Q: How does a small protein grip a site that combines greasy side chains, charged groups and a strand with backbone hydrogen bonds on offer? The target is pantetheine-phosphate adenylyltransferase from Enterocloster, and the binder is a 72-residue minibinder.

Target sequence: MNQEKPFIKNWKPKQRTGHIQVKRAVYVGNFDPVTLGHVDIIQRSVCIADQLVIGVKSQRQGGFMFSLEQRMGYLRMALPDLQHVIIRECGQDIVNFARTNSAEVMIRGVRNIADFEHELHQSRINQKMDPGINTVLFMADTQYSFLSSGIIRELLSFDKDISCFVPKTVADLVKADK

Starting binder: MDPFEAEIARRYGLKEPLEDVVEELDGRRYRFLVYEVPPDDPEVADPLAFFLDPDGKLDIFFIFDLPRERRR

Modelled complex:
């Protein structure tokens, strides 16, 4: 699946004749739990990066429904090709996470204009902290534009079926672990 | 014009793109547009690039700094 990676002619962070292909990118999230929307972004990310480091947040306001180990485990079960993906714990400082993992690009997903404006502002802040880091935003596929881990957690709290919203490889485990 | 692209262009006063090229990637044709976002810092041009799929819908966009050397 990675024999023909997309690239964009003439775009480059530092070279004139390159194409858009970076050696390493980061994708940070809570993944509480991982959703089909997350997997979609990950699969598109490996088309523009030789290696993707997925940062699993270890801290958040309000805590997590699933432990760090559970969330990392779900990701491993959800992803069919781990050779291009590294899964690591990410603290609060995502710019430092990108730096310590030698990432050129931070990847985010956006669903609407409000998301875009938030990410633009965050990108400016991140660039002030590390001018060498760029942000790539993927537009969420329409079928996942409503989908968030929060919706999954709400469905789980009502003992509802989540199989349409999470990878099939992890759906039963996620439901058992709640 | 993609409605999402149009709304961003309106909100940020984007005018003529710095680049507007068609690329063929992985057997698909994409339109790559680069705009200069009016900057908060007039010494730095902050390119915003749109990557439109074959149907003209916005798929990816890049928020990146201009090439500047950064010493360690």
């Amino acid at each position: 699946m990675n024999q023909e990676k997309p690239f964009i002619k003439n775009w480059k962070p530092k070279q004139r004749t390159g194409h858009i292909q970076v050696k390493r990118a980061v994708y940070v999230g809570n993944f509480d739990p991982v959703t089909l929307g997350h997997v979609d972004i990950i699969q598109r990310s490996v088309c523009i990066a030789d290696q993707l480091v997925i940062g699993v947040k270890s801290q958040r306001q309000g805590g997590f429904m699933f432990s760090l180990e559970q969330r990392m485990g779900y990701l491993r079960m959800a992803l069919p090709d781990l050779q291009h993906v590294i899964i690591r714990e990410c603290g609060q400082d995502i710019v430092n996470f990108a730096r310590t993992n030698s990432a050129e690009v931070m990847i985010r997903g956006v669903r609407n204009i409000a998301d875009f404006e938030h990410e633009l502002h965050q990108s400016r802040i991140n660039q002030k902290m590390d001018p060498g880091i760029n942000t790539v935003l993927f537009m969420a596929d329409t079928q996942y534009s409503f989908l968030s881990s929060g919706i999954i957690r709400e469905l789980l709290s009502f003992d509802k079926d989540i199989s349409c919203f999470v990878p099939k490889t992890v759906a039963d485990l996620v439901k058992a672990d709640k | 014009m993609d409605p999402f692209e149009a709304e961003i262009a309106r909100r940020y006063g984007l005018k003529e793109p710095l680049e507007d090229v068609v690329e063929e990637l992985d057997g698909r044709r994409y339109r790559f547009l680069v705009y200069e976002v009016p900057p908060d810092d007039p010494e730095v041009a902050d390119p915003l690039a749109f990557f439109l799929d074959p149907d003209g819908k916005l798929d990816i966009f890049f928020i990146f700094d201009l090439p500047r050397e950064r010493r360690r």

A: In the starting model, the binder's fourth strand pairs with that target strand, while its first helix rests against target I113, F116 and L120. Salt bridges reach target R44, E117 and R124. All structures and binding changes here are computed predictions, not measurements.

Q: If the starting binder carries E7K, is it predicted to bind more strongly?

A: No, predicted binding weakens. Binder E7, in the first helix, lies against target I113, whereas the lysine has no well-defined placement. Losing that packing or reversing the charge may be the cost. The starting design remains the current lead.

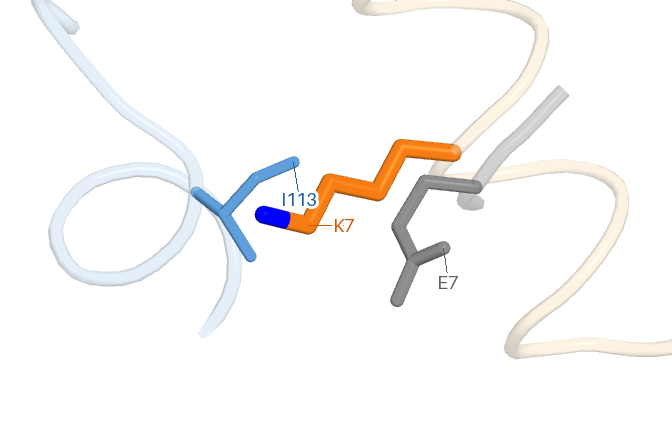
E7K beside target I113, with the old side chain gray, the new one orange and target residues blue. Dashes in these pictures mark polar contacts in a single prediction; the text goes by what most predictions agree on, which may be fewer bonds.

Q: Which way does modelled affinity move with D65A?

A: It stays about where it is, so the substitution is left out. This fourth-strand position keeps its backbone hydrogen bond to target N134. Alanine also touches target Q127 and the binder shifts, with no clear benefit.

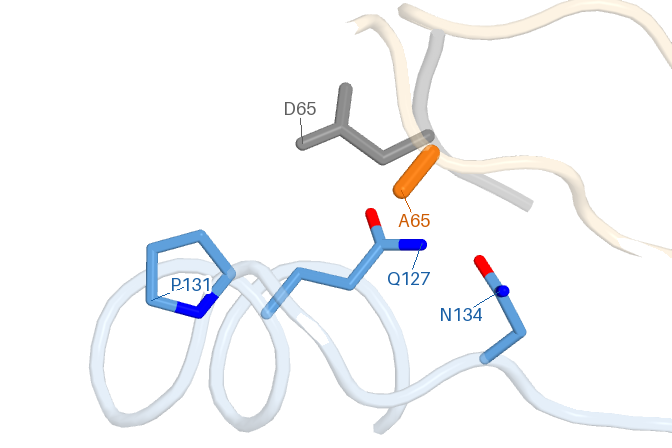
D65A with target Q127, P131 and N134.

Q: Judge the D65H candidate: does predicted binding drop?

A: No, it climbs, and this becomes the current lead. The binder shifts and retains the bond to target N134. Histidine also hydrogen-bonds to the side chain and backbone of target S123 and nestles against S123, R124 and Q127. Since alanine removes the charge without helping, the gain probably comes from a polar ring that reaches this target helix.

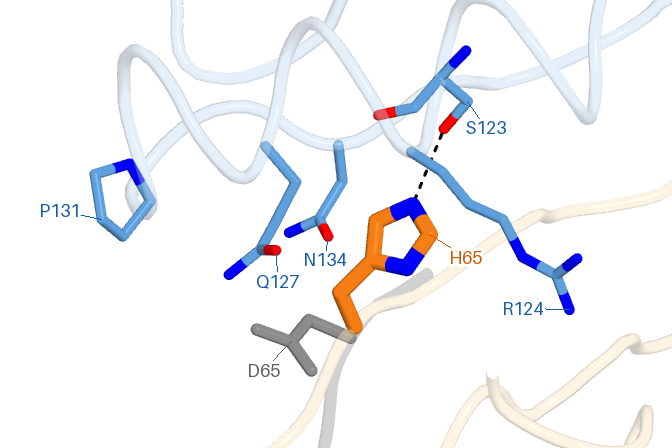
D65H with target S123, R124, Q127, P131 and N134.

Q: Would adding E19H strengthen binding in the model?

A: No, modelled binding weakens, so glutamate stays. Binder E19, in the first strand, has no stable target partner. Histidine meets target K9, and binder F32 picks up target I8, but these added contacts do not explain the decline.

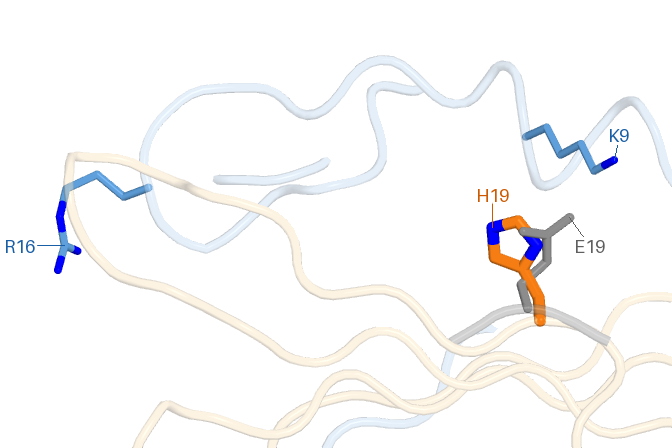
E19H with target K9 and R16.

Q: In which direction does D59Y take the predicted affinity?

A: Downward, and the current lead stands. Binder D59, in the fourth strand, makes a salt bridge and a backbone hydrogen bond with target R44, and pairs with the backbone of target M139. Tyrosine only grazes target R44, F138 and M139. The binder shifts, and its R11 stops packing against target E117. A bulky, neutral ring apparently cannot replace this charged anchor.

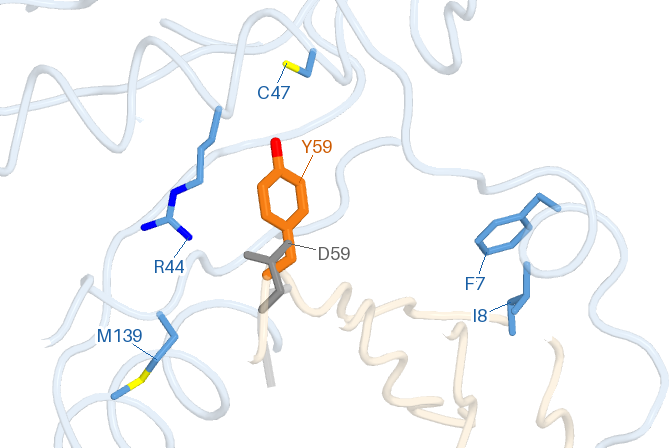
D59Y with target F7, I8, R44, C47 and M139.

Q: Does computed binding fall with E23K?

A: No, it holds steady, and the substitution is not kept. Binder E23, in the first strand, brushes target K14. Lysine rests on target P13 but brings its positive charge near target K12, while binder R11 loses its packing against target E117. These effects may cancel.

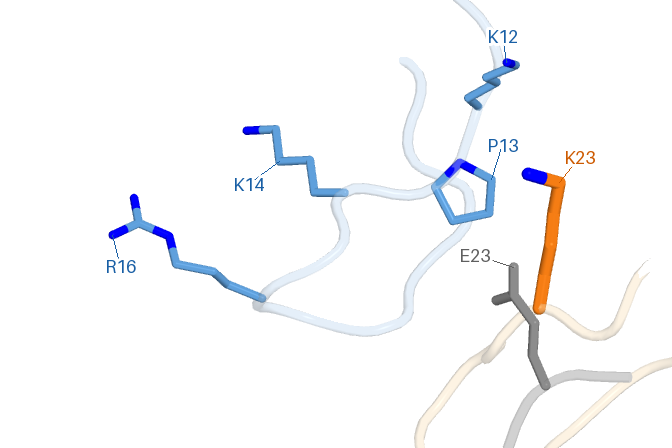
E23K with target K12, P13, K14 and R16.

Q: If the binder carries E19F, is tighter binding expected?

A: No, the prediction is weaker binding, so it is set aside. Phenylalanine lies against target I8 and K9, where glutamate has no lasting contact. As with histidine, a ring adds contact yet fares worse, perhaps because bulk is awkward here.

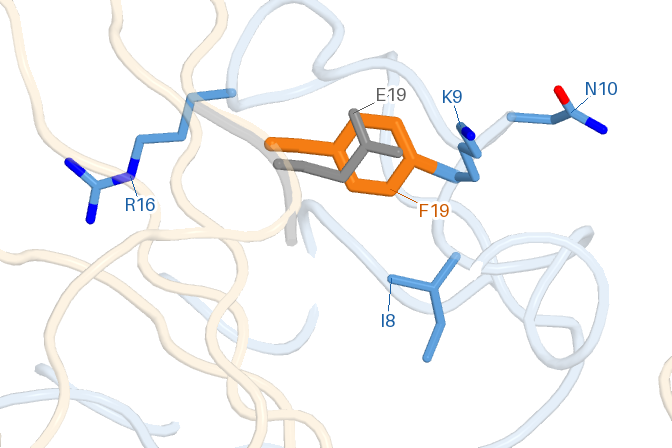
E19F with target I8, K9, N10 and R16.

Q: Where does predicted affinity go with I60V?

A: Essentially nowhere, and the current lead keeps isoleucine. Both side chains sit against target F138 from the fourth strand, and with valine, binder F32 also reaches target I8. Isoleucine's extra carbon seems dispensable.

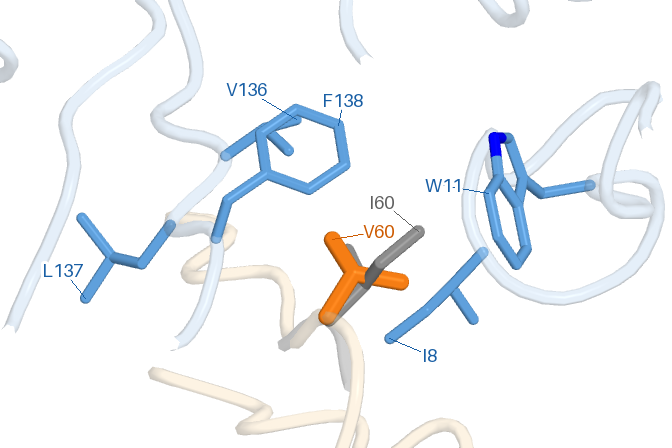
I60V with target I8, W11, V136, L137 and F138.

Q: Consider V37D: does modelled binding drop?

A: Yes, it drops, so valine stays. This binder loop residue only skims target L120 and R124. Aspartate forms a salt bridge with R124, but neighboring binder P38 loses its backbone hydrogen bond to that same arginine. The new ion pair may not repay the lost bond and the cost of drawing a charge out of water.

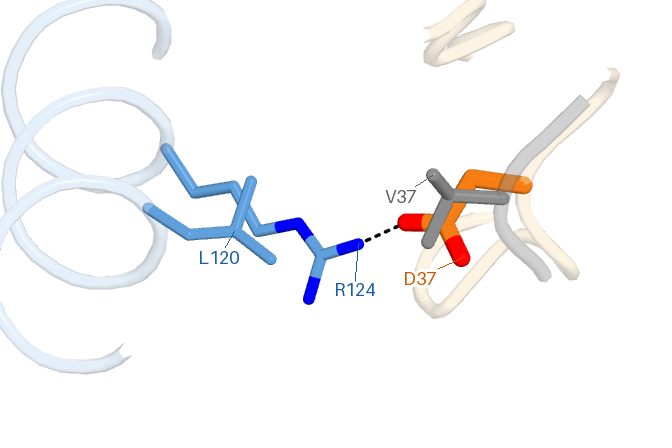
V37D with target L120 and R124.

Q: Would F61I make the predicted binding stronger?

A: Yes, far stronger, and it joins D65H in the current lead. In the fourth strand, phenylalanine contacts target V110, F116 and L137. Isoleucine contacts target F116, L137 and M139 and preserves the backbone pairing with L137, while binder I63 gains packing against target T135. Its branched shape favors strands and plausibly fits this hydrophobic patch more snugly.

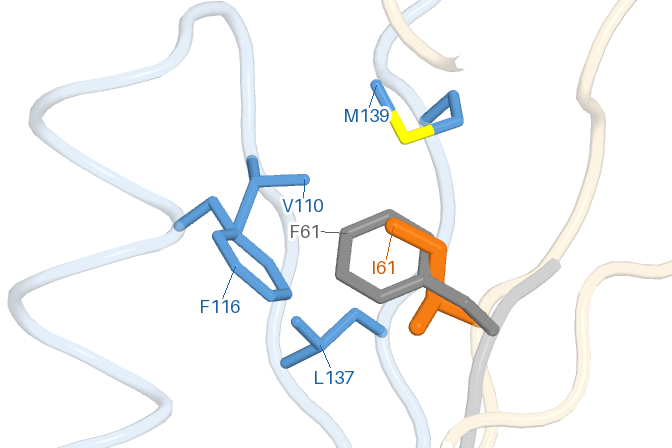
F61I with target V110, F116, L137 and M139.

Q: How does computed affinity move with P39I?

A: It stays put, and proline is retained. Either residue in this binder loop makes only glancing contact with target R124. Binder D41 loses its salt bridge to target K128, with no evident penalty.

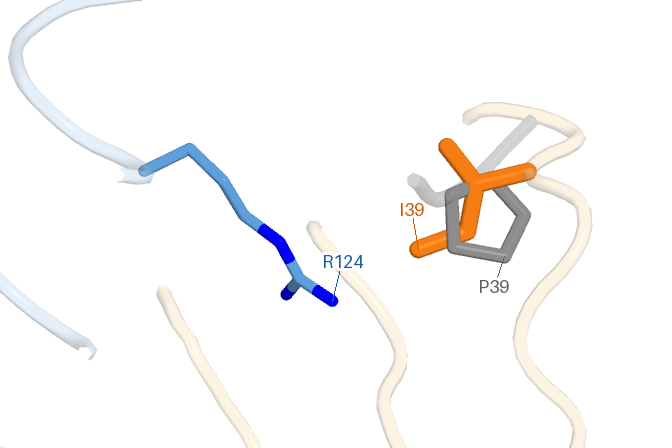
P39I with target R124.

Q: Judge the M1E candidate: is binding expected to fall?

A: No, it is expected to hold level, so the current lead is unchanged. Neither residue at the binder's tip engages the target steadily. Elsewhere, binder L18 and A45 gain contact with target F7, while binder F4 leaves target F116 and binder F62 leaves target W11, possibly an even trade.

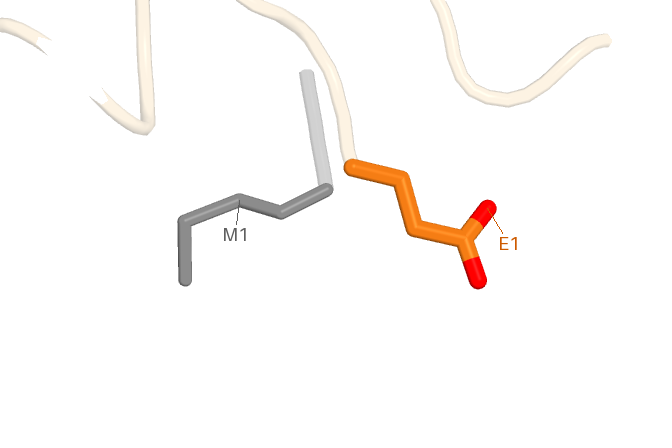
M1E, with no target residue near enough to be drawn.

Q: With F32V, does the modelled binding get stronger?

A: Yes, it does, and the substitution is carried forward. In the second strand, phenylalanine leans on target W11, whereas valine meets target I8. Binder L18, E19 and L25 also gain contacts with target F7, P6 and C47, respectively. The smaller side chain may let the target's N-terminal segment settle differently against the binder.

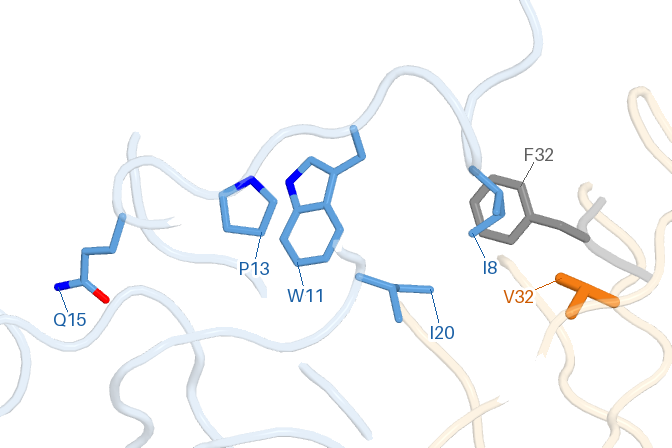
F32V with target I8, W11, P13, Q15 and I20.

Q: Which way does L66I send the predicted affinity?

A: Neither way, so leucine stays. Both isomers touch target F7 from the fourth strand and seem to serve equally well, although binder F4 loses contact with target F116.

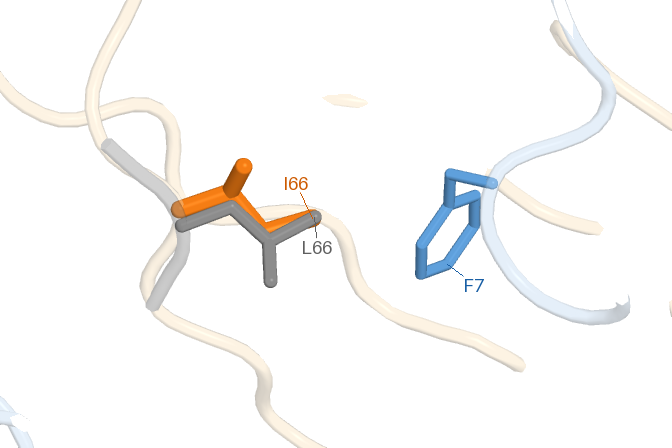
L66I with target F7.

Q: Take P47Y: does computed binding decline?

A: No, it rises, and the current lead takes it on. Proline, in the third strand, rests against target F7, while tyrosine merely brushes target W11. Binder V44 gains contact with target Q127, but binder L18, E19 and F64 lose target F7, P6 and I8, respectively. The contacts do not readily explain the gain, though replacing proline might relax the strand's backbone.

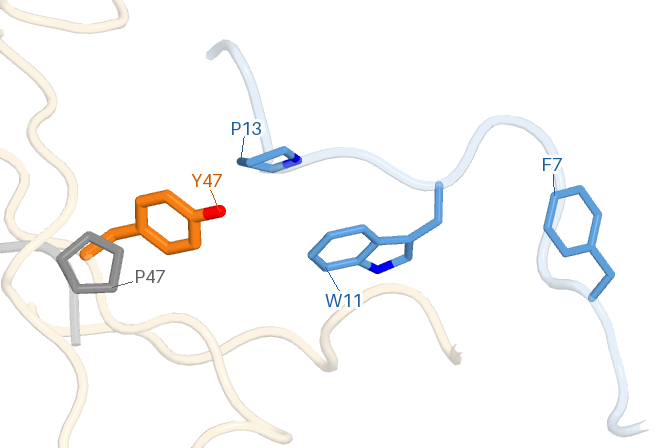
P47Y with target F7, W11 and P13.

Q: If the binder carries E19S, is stronger binding predicted?

A: No, predicted binding is about the same, and glutamate is kept. It only just reaches target R16, and serine has no consistent partner. This suggests that the rings suffer from their bulk more than from the missing charge, although they are judged on an earlier lead.

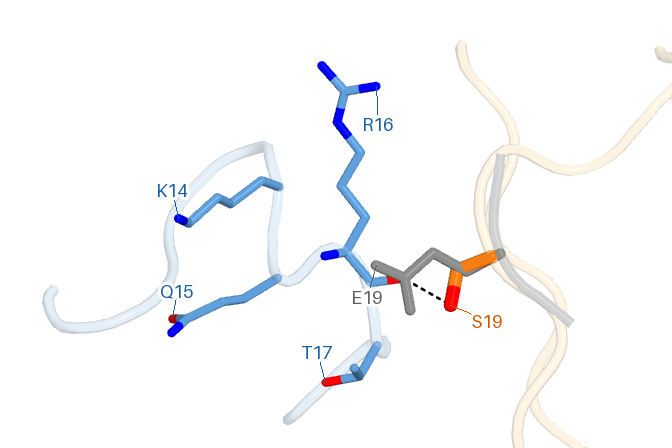
E19S with target K14, Q15, R16 and T17.

Q: Which candidate ranks highest overall?

A: The one combining D65H, F61I, F32V and P47Y. It is predicted to bind far better than the start, and its interface is modelled with confidence.

Final binder: MDPFEAEIARRYGLKEPLEDVVEELDGRRYRVLVYEVPPDDPEVADYLAFFLDPDGKLDIIFIFHLPRERRR

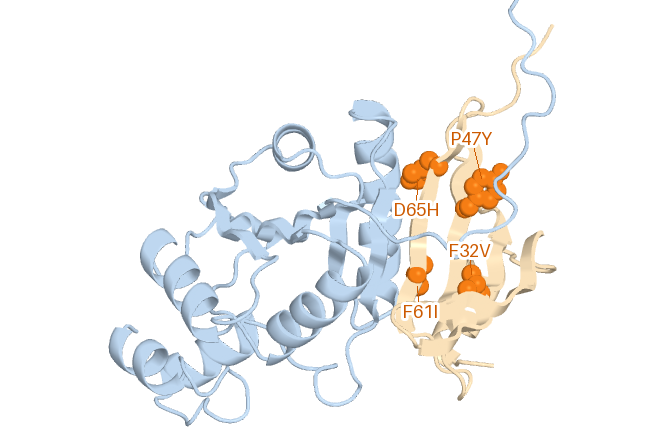
The whole final complex, with the target pale blue, the binder pale orange and side chains that differ from the start as orange spheres.

Q: What does this target want from a binder?

A: The predictions favor a paired strand, with binder D59, I61 and I63 bonding to the backbone of target M139, L137 and T135. Along that binder strand, they favor aspartate at 59 for target R44, isoleucine or valine at 60 for target F138, isoleucine over phenylalanine at 61, and a hydrogen-bonding histidine at 65 for target S123. On the binder's other strands, they prefer a compact valine at 32 and tyrosine over proline at 47.

Around this core, the model has binder F4, I8, Y12 and L48 covering target F116 with nonpolar surface. Salt bridges join binder R11 to target E117, and binder D40 and D46 to target R124. None of these positions is varied, so their importance is inferred from contacts alone.

The predictions disfavor lysine at binder position 7, histidine or phenylalanine at 19, aspartate at 37 and tyrosine at 59. Several of those add a contact and still rank lower, so a new interaction has to be weighed against what happens across the whole interface.